# Sculpting a nanobody against a TerB family protein

The target was a bacterial TerB family tellurite resistance protein.

Target sequence: MTQPQREALFDLLTLSIYADAHISLTEERLLESAFIAEGWDSEYPKSLFIDESFARAREMAESDDSIFDYINERAQVFTTKTAQKEVLGVVKGILKSDGETPEENEFYSLLVQALPKAK

Starting nanobody, numbered sequentially along the chain: QVQLVESGGGLVQAGGSLRLSCAASGSTRRILSMGWYRQAPGKERELVAAITINGNTNYADSVKGRFTISRDNAKNTVYLQMNSLKPEDTAVYYCNFQQFLFRGRRFRSINYWGKGTPVTVSS

Folding the sequences together gives this model.
Amino acid sequence: MTQPQREALFDLLTLSIYADAHISLTEERLLESAFIAEGWDSEYPKSLFIDESFARAREMAESDDSIFDYINERAQVFTTKTAQKEVLGVVKGILKSDGETPEENEFYSLLVQALPKAK
Amino acid sequence: QVQLVESGGGLVQAGGSLRLSCAASGSTRRILSMGWYRQAPGKERELVAAITINGNTNYADSVKGRFTISRDNAKNTVYLQMNSLKPEDTAVYYCNFQQFLFRGRRFRSINYWGKGTPVTVSS
Repeated sequence: MTQPQREALFDLLTLSIYADAHISLTEERLLESAFIAEGWDSEYPKSLFIDESFARAREMAESDDSIFDYINERAQVFTTKTAQKEVLGVVKGILKSDGETPEENEFYSLLVQALPKAK
Repeated sequence: QVQLVESGGGLVQAGGSLRLSCAASGSTRRILSMGWYRQAPGKERELVAAITINGNTNYADSVKGRFTISRDNAKNTVYLQMNSLKPEDTAVYYCNFQQFLFRGRRFRSINYWGKGTPVTVSS
């Protein structure tokens, strides 16, 4: 995953915590799931990005329109089949650990439909 | 709160073409996907073609290469261009729009359906 893709995945996962009552993630698992625990390659401070991601997620979770737009916008960076498979695999793993069927989960469904055409 | 109106169906000879249209009105924000389904007498309704918000398309194997789905975002309209029609394509064609909702701190989706437009392909 590229740095923009790791950031987008982290933003999607933080949103899911506020917007999907049955998704449960510790901060440690969140960082590992988004590949930012070990894979930060930006001049922007990681700790500031994390704080801002939580703040954005809280704000975006206030309305249907903002949630829809946010997920759709963040999904656009996953432009290859490999990246899309990896992102969907992460979300599936989280849902399964919470006892969900990923293909029936509406956050997962929205993400699948929001992904761009893979190259 | 989305109303769907299909048009463009009718009777056509095998090998002919039809263009179906489906116009959406009402609260047309947050549309995830648009599509066409069909149901022949005595058969289950089946997906024909779908297009997502980002332009990804999906076709039933039986129509690949003959049918093309497209959309006009400004008009909230989805089209199905049906070429090289066969008697097996005879069915009622239904338009579907899928809308995203967030309610009760849960992600939701709603499917809206048109009343259907009949297509008859004679041999």

All structures and outcomes here came from computational prediction, and real binding may differ.

## 1. Candidate S109G

The CDR3 substitution S109G ranked worse than the starting design. The nanobody's Ser109 had only grazed the target's Glu106, yet with glycine there the complex could not be modelled reliably. So faint a contact does not explain the loss, though glycine may have made the loop too flexible.

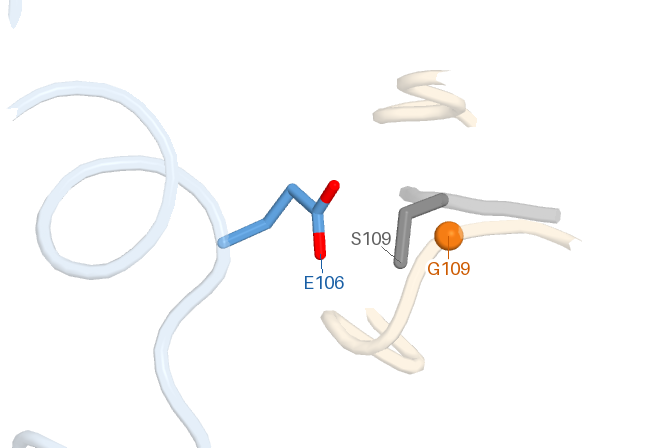
S109G beside the target's Glu106, with the old side chain in gray, the new one in orange and target residues in blue. Each close-up shows one of several predicted models, with close polar atoms joined by dashes; the description keeps to bonds found in a majority of the models.

## 2. Candidate F100Q

F100Q, also in CDR3, was computed to be highly unfavorable. Phe100 had nestled against the target's Asp64, Ile67, Phe68 and Leu110, a largely hydrophobic patch. With glutamine, no dependable binding arrangement emerged, probably because a polar amide is a poor replacement for a broad, nonpolar ring.

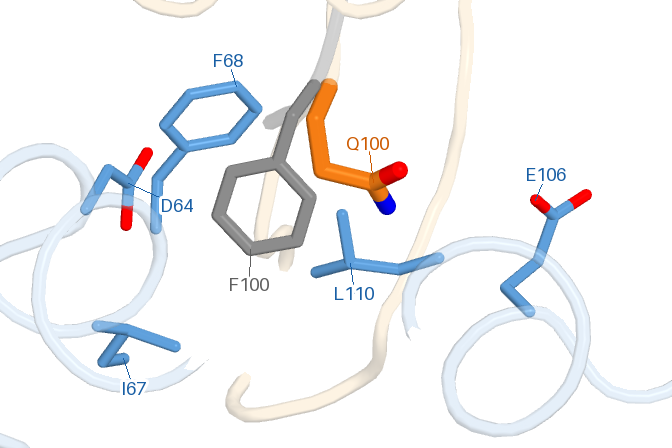
F100Q among the target's Asp64, Ile67, Phe68, Glu106 and Leu110.

## 3. Candidate F102R

With F102R in CDR3, the design ranked better. Phe102 had rested against the target's Ala19, Asp64 and Ile67, while its backbone hydrogen-bonded to Asp64. Arginine kept that bond and the packing with Ala19 and Ile67, and added a hydrogen bond to the backbone of the target's Ala61.

Arginine's long stem can cover nonpolar surface while its tip donates hydrogen bonds, which likely suited this mixed, acidic site. Although the nanobody's Arg30 lost its salt bridge to Asp64, this candidate became the parent.

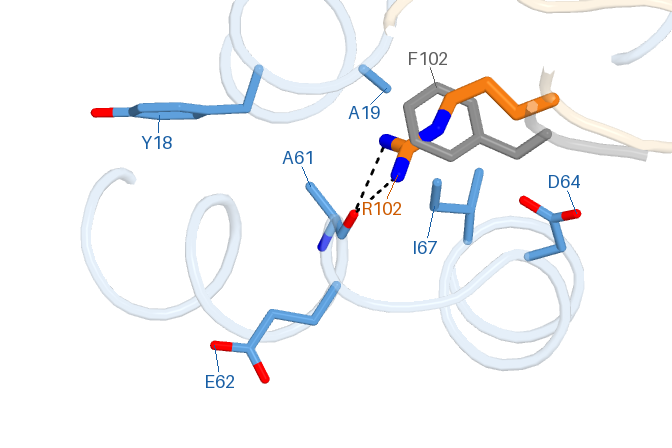
F102R near the target's Tyr18, Ala19, Ala61, Glu62, Asp64 and Ile67.

## 4. Candidate I53R and L101D

Combining I53R in CDR2 with L101D in CDR3 left the ranking about level with the parent. Arg53 kept isoleucine's contact with the target's Phe68 and also reached Asn72. Asp101, however, put a negative charge near the target's Asp64, which leucine had merely brushed.

Nearby, the nanobody's Asn54 traded its hydrogen bond to Asn72 for one to the backbone of the target's Leu115. Gains and losses may have cancelled, but the two effects could not be separated, and neither substitution was kept.

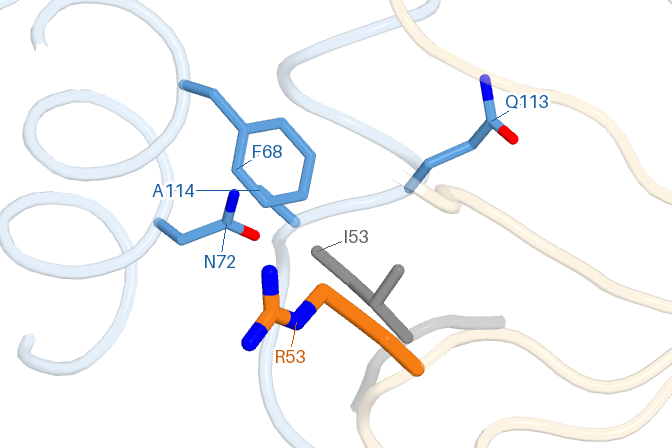
I53R with the target's Phe68, Asn72, Gln113 and Ala114.

## 5. Candidate F100L

F100L ranked far worse than the parent. Phenylalanine's packing with the target's Asp64, Ile67, Phe68 and Leu110 gave way to an uncertain complex. Since leucine is also hydrophobic, the patch seemed to need the ring's reach or flat shape as well.

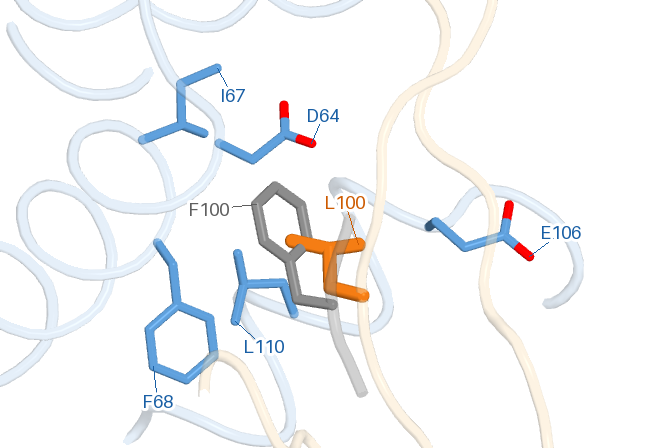
F100L among the target's Asp64, Ile67, Phe68, Glu106 and Leu110.

## 6. Candidate S109D

The computed effect of S109D was strongly unfavorable. In the current parent, the nanobody's Ser109 hydrogen-bonded to the target's Glu106, whereas the aspartate variant could not be placed with confidence. Swapping a hydroxyl donor for a carboxylate probably removed that bond and brought like charges together.

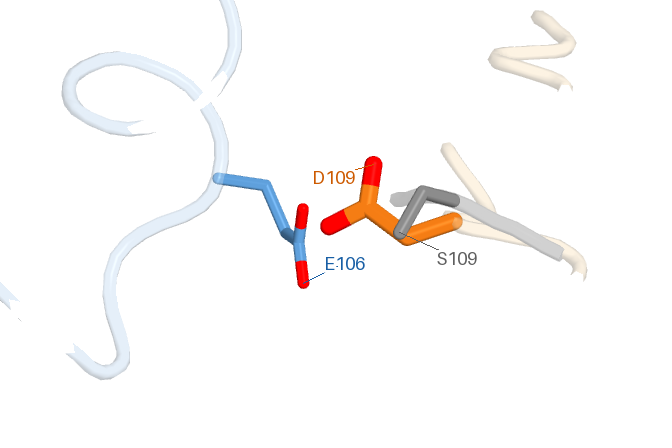
S109D, overlaid on the parent's pose, beside the target's Glu106.

## 7. Candidate R108L

R108L, in CDR3, ranked worse. Both arginine and leucine made only marginal contact with the target's Glu106, while the nanobody's Arg102 lost its packing against the target's Ala19. The local contacts offered little explanation, although removing a positive charge near an acidic surface may have contributed.

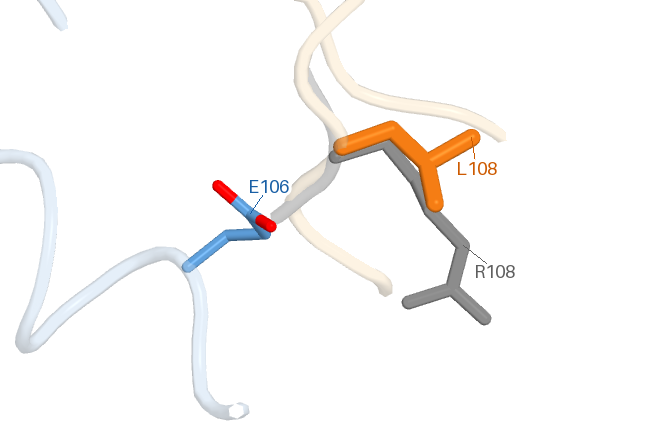
R108L next to the target's Glu106.

## 8. Candidate F100M

Substituting methionine, F100M, was computed to be unfavorable. Met100 still lay against the target's Ile67, Phe68 and Leu110 but lacked phenylalanine's contact with Asp64. The nanobody's Arg102 also shifted its hydrogen bond from the backbone of the target's Ala61 to that of Ala19. A long, flexible side chain apparently could follow the patch without filling it as the ring did.

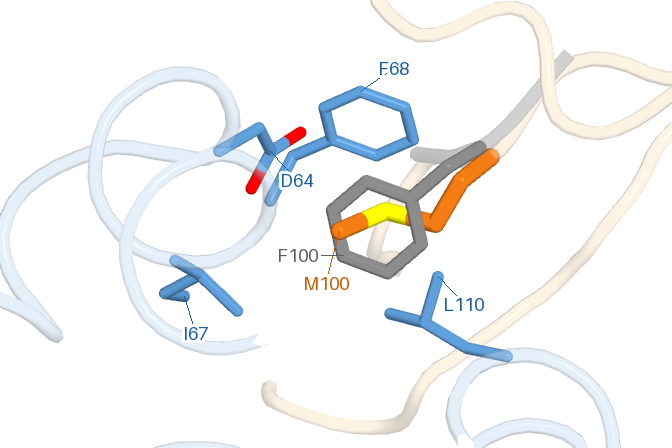
F100M against the target's Asp64, Ile67, Phe68 and Leu110.

## 9. Candidate L32I and F100R

Together, L32I in CDR1 and F100R ranked far worse. Leu32 had touched the target's Phe68, Leu110 and Gln113, sharing part of the patch covered by Phe100, and the variant yielded no trustworthy complex. Losing the ring was a plausible cause, given the earlier results at position 100, but this candidate could not apportion the blame.

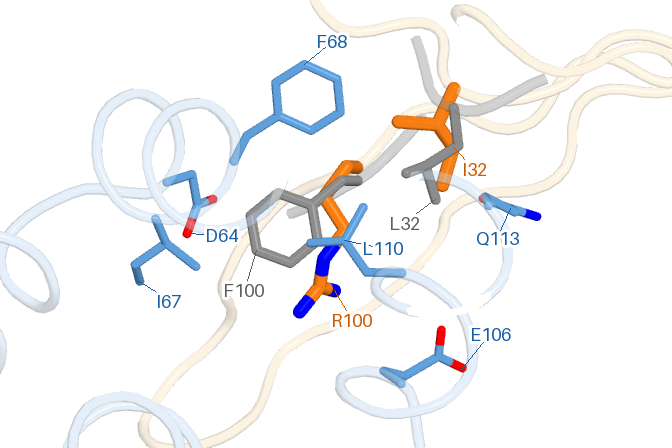
L32I and F100R with the target's Asp64, Ile67, Phe68, Glu106, Leu110 and Gln113.

## 10. Candidate N54D

N54D, in CDR2, was computed to be very unfavorable. Asn54 had hydrogen-bonded to the target's Asn72 and the backbone of Ala114, and with aspartate the binding arrangement became uncertain. Aspartate has nearly the same shape but cannot donate side-chain hydrogen bonds, and its charge may have been poorly tolerated so close to backbone carbonyls.

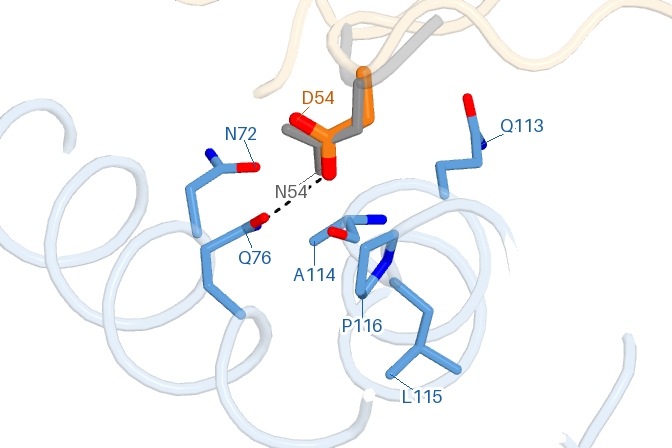
N54D near the target's Asn72, Gln76, Gln113, Ala114, Leu115 and Pro116.

## 11. Candidate N54G

N54G ranked far better than the parent. Asparagine's hydrogen bonds to the target's Asn72 and Ala114 disappeared, and Gly54 instead formed a backbone-to-backbone hydrogen bond with the target's Gln113. The nanobody's Thr52 also bonded to the Gln113 backbone. Farther away, its Arg102 gained a bond to the target's Ala19 backbone, and its Phe107 reached the target's Leu110.

Removing the side chain probably let CDR2 settle closer to the end of the target's helix. On that reading, asparagine's bonds had been worth less than the room it occupied. This candidate became the parent, carrying F102R and N54G.

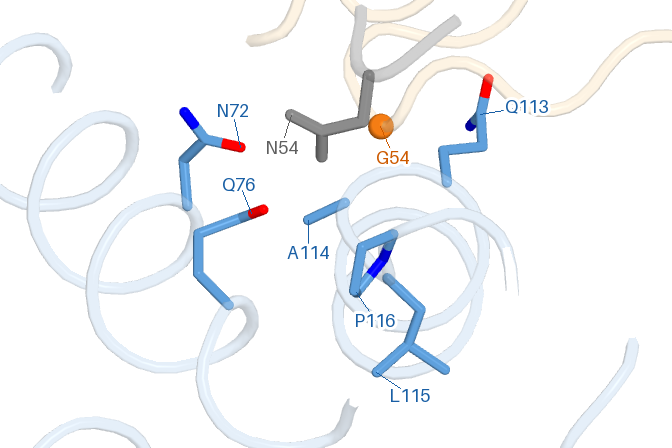
N54G near the target's Asn72, Gln76, Gln113, Ala114, Leu115 and Pro116.

## 12. Candidate R105L

R105L, in CDR3, was computed to be roughly neutral. Leucine lost arginine's hydrogen bond to the backbone of the target's Tyr18 but preserved the main-chain bond with Ala21. The backbone therefore seemed to matter more than the side chain here. The parent kept Arg105.

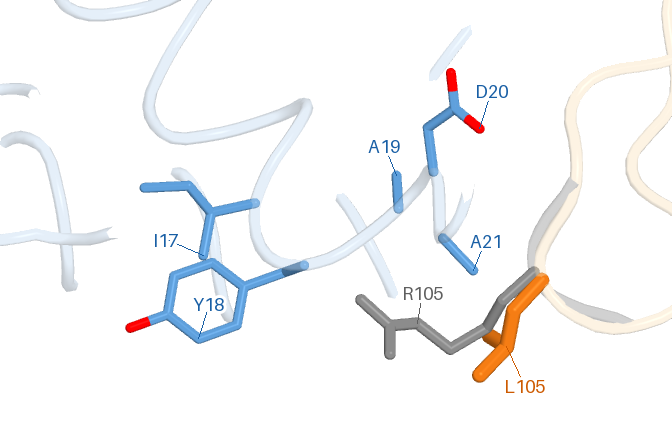
R105L alongside the target's Ile17, Tyr18, Ala19, Asp20 and Ala21.

## 13. Candidate L32R and F100D

The pairing of L32R with F100D ranked worse. Arg32 gave up leucine's contact with the target's Phe68, but touched Leu110 and Gln113 and engaged Glu106 through both a salt bridge and a hydrogen bond to its backbone. Asp100 retained only Phe68 from the patch that phenylalanine had covered.

The new polar contacts probably could not repay the lost hydrophobic packing, though the value of Arg32 alone remained unknown.

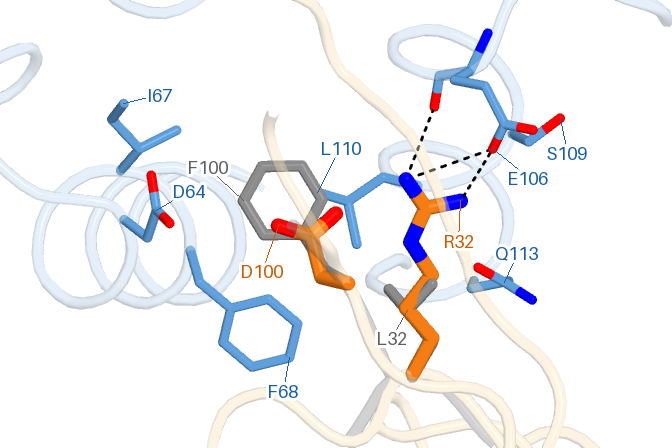
L32R and F100D with the target's Asp64, Ile67, Phe68, Glu106, Ser109, Leu110 and Gln113.

## 14. Candidate S33D and R108K

S33D in CDR1, made with R108K, was computed to be unfavorable. Ser33 had hydrogen-bonded to the target's Gln113, whereas Asp33 leaned against that residue and bonded through its own backbone. Lys108, like arginine, only skimmed the target's Glu106, and the nanobody's Arg102 lost its bond to the Ala19 backbone. These modest shifts did not single out either substitution as the cause.

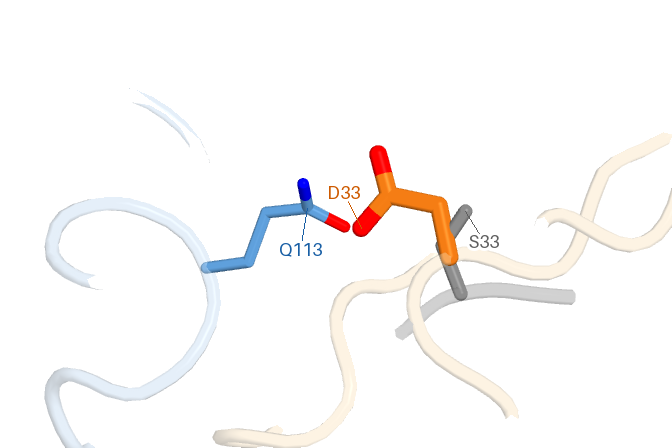
S33D beside the target's Gln113.

## 15. Candidate L32I and L101F

A design carrying L32I and L101F ranked better. Leu32 had contacted the target's Phe68 and Leu110, while Ile32 sat against Leu110 and Gln113. Phe101 remained as peripheral to the target's Asp64 as leucine had been. Elsewhere in the nanobody, Arg102 gained packing with Asp64 and Ile53 lost it with the target's Asn72.

Isoleucine may have fitted the helix more snugly, or phenylalanine may have steadied CDR3, but the contacts did not settle which mattered. Both substitutions passed into the new parent.

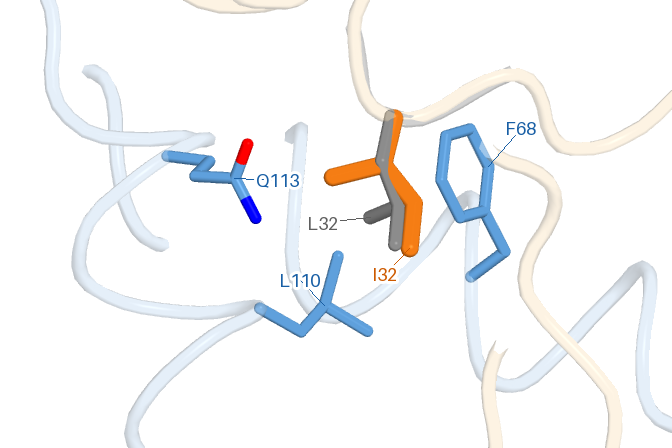
L32I with the target's Phe68, Leu110 and Gln113.

## 16. Candidate S109P

S109P ranked worse than the parent. Proline touched the target's Glu106 but could not supply serine's hydrogen bond. The nanobody's Phe107 also lost contact with the target's Asp20 and Ile67, and its Arg102 lost packing with Asp64. Proline's rigid backbone may have displaced the loop. As with glycine and aspartate, the result pointed to a role for serine's hydroxyl or its backbone preferences.

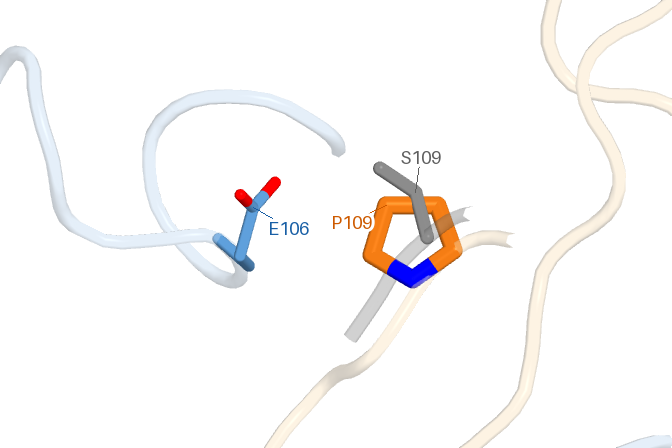
S109P beside the target's Glu106.

## What the predictions favored

The best design was candidate 15, which carried L32I, N54G, L101F and F102R. It ranked far better than the start, and its interface was predicted with confidence.

Final sequence: QVQLVESGGGLVQAGGSLRLSCAASGSTRRIISMGWYRQAPGKERELVAAITIGGNTNYADSVKGRFTISRDNAKNTVYLQMNSLKPEDTAVYYCNFQQFFRRGRRFRSINYWGKGTPVTVSS

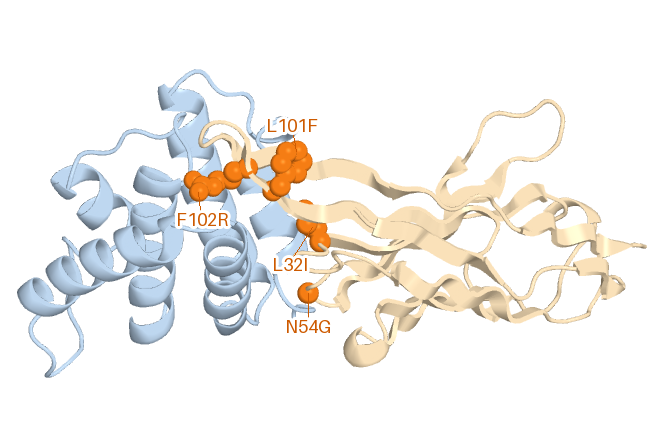
The final complex, with the target in pale blue, the nanobody in pale orange and side chains that differ from the start as orange spheres.

The predictions favored an aromatic core in CDR3. The nanobody's Phe100 covered the target's Ile67, Phe68 and Leu110, and every design that replaced it ranked lower. Its Phe107, never varied, spread across the target's Ala19, Ile67, Ile71 and Phe107, while Ile32 added nonpolar contact with Leu110.

Around that core, the favored design met acidic residues with positive charges and hydrogen-bond donors. The nanobody's Arg102 paired with the target's Asp64 and bonded to the backbones of Ala19 and Ala61. Its Arg29 and Arg30 formed salt bridges with Asp65, and its Ser109 bonded to Glu106. In CDR2, glycine was preferred at position 54, where it joined Thr52 in bonding to the backbone of the target's Gln113.

Nanobody position 105 tolerated leucine, but the predictions argued against removing the ring at 100, exchanging Arg108 for leucine, or replacing Ser109 with glycine or proline. They weighed especially heavily against aspartate at 54 or 109.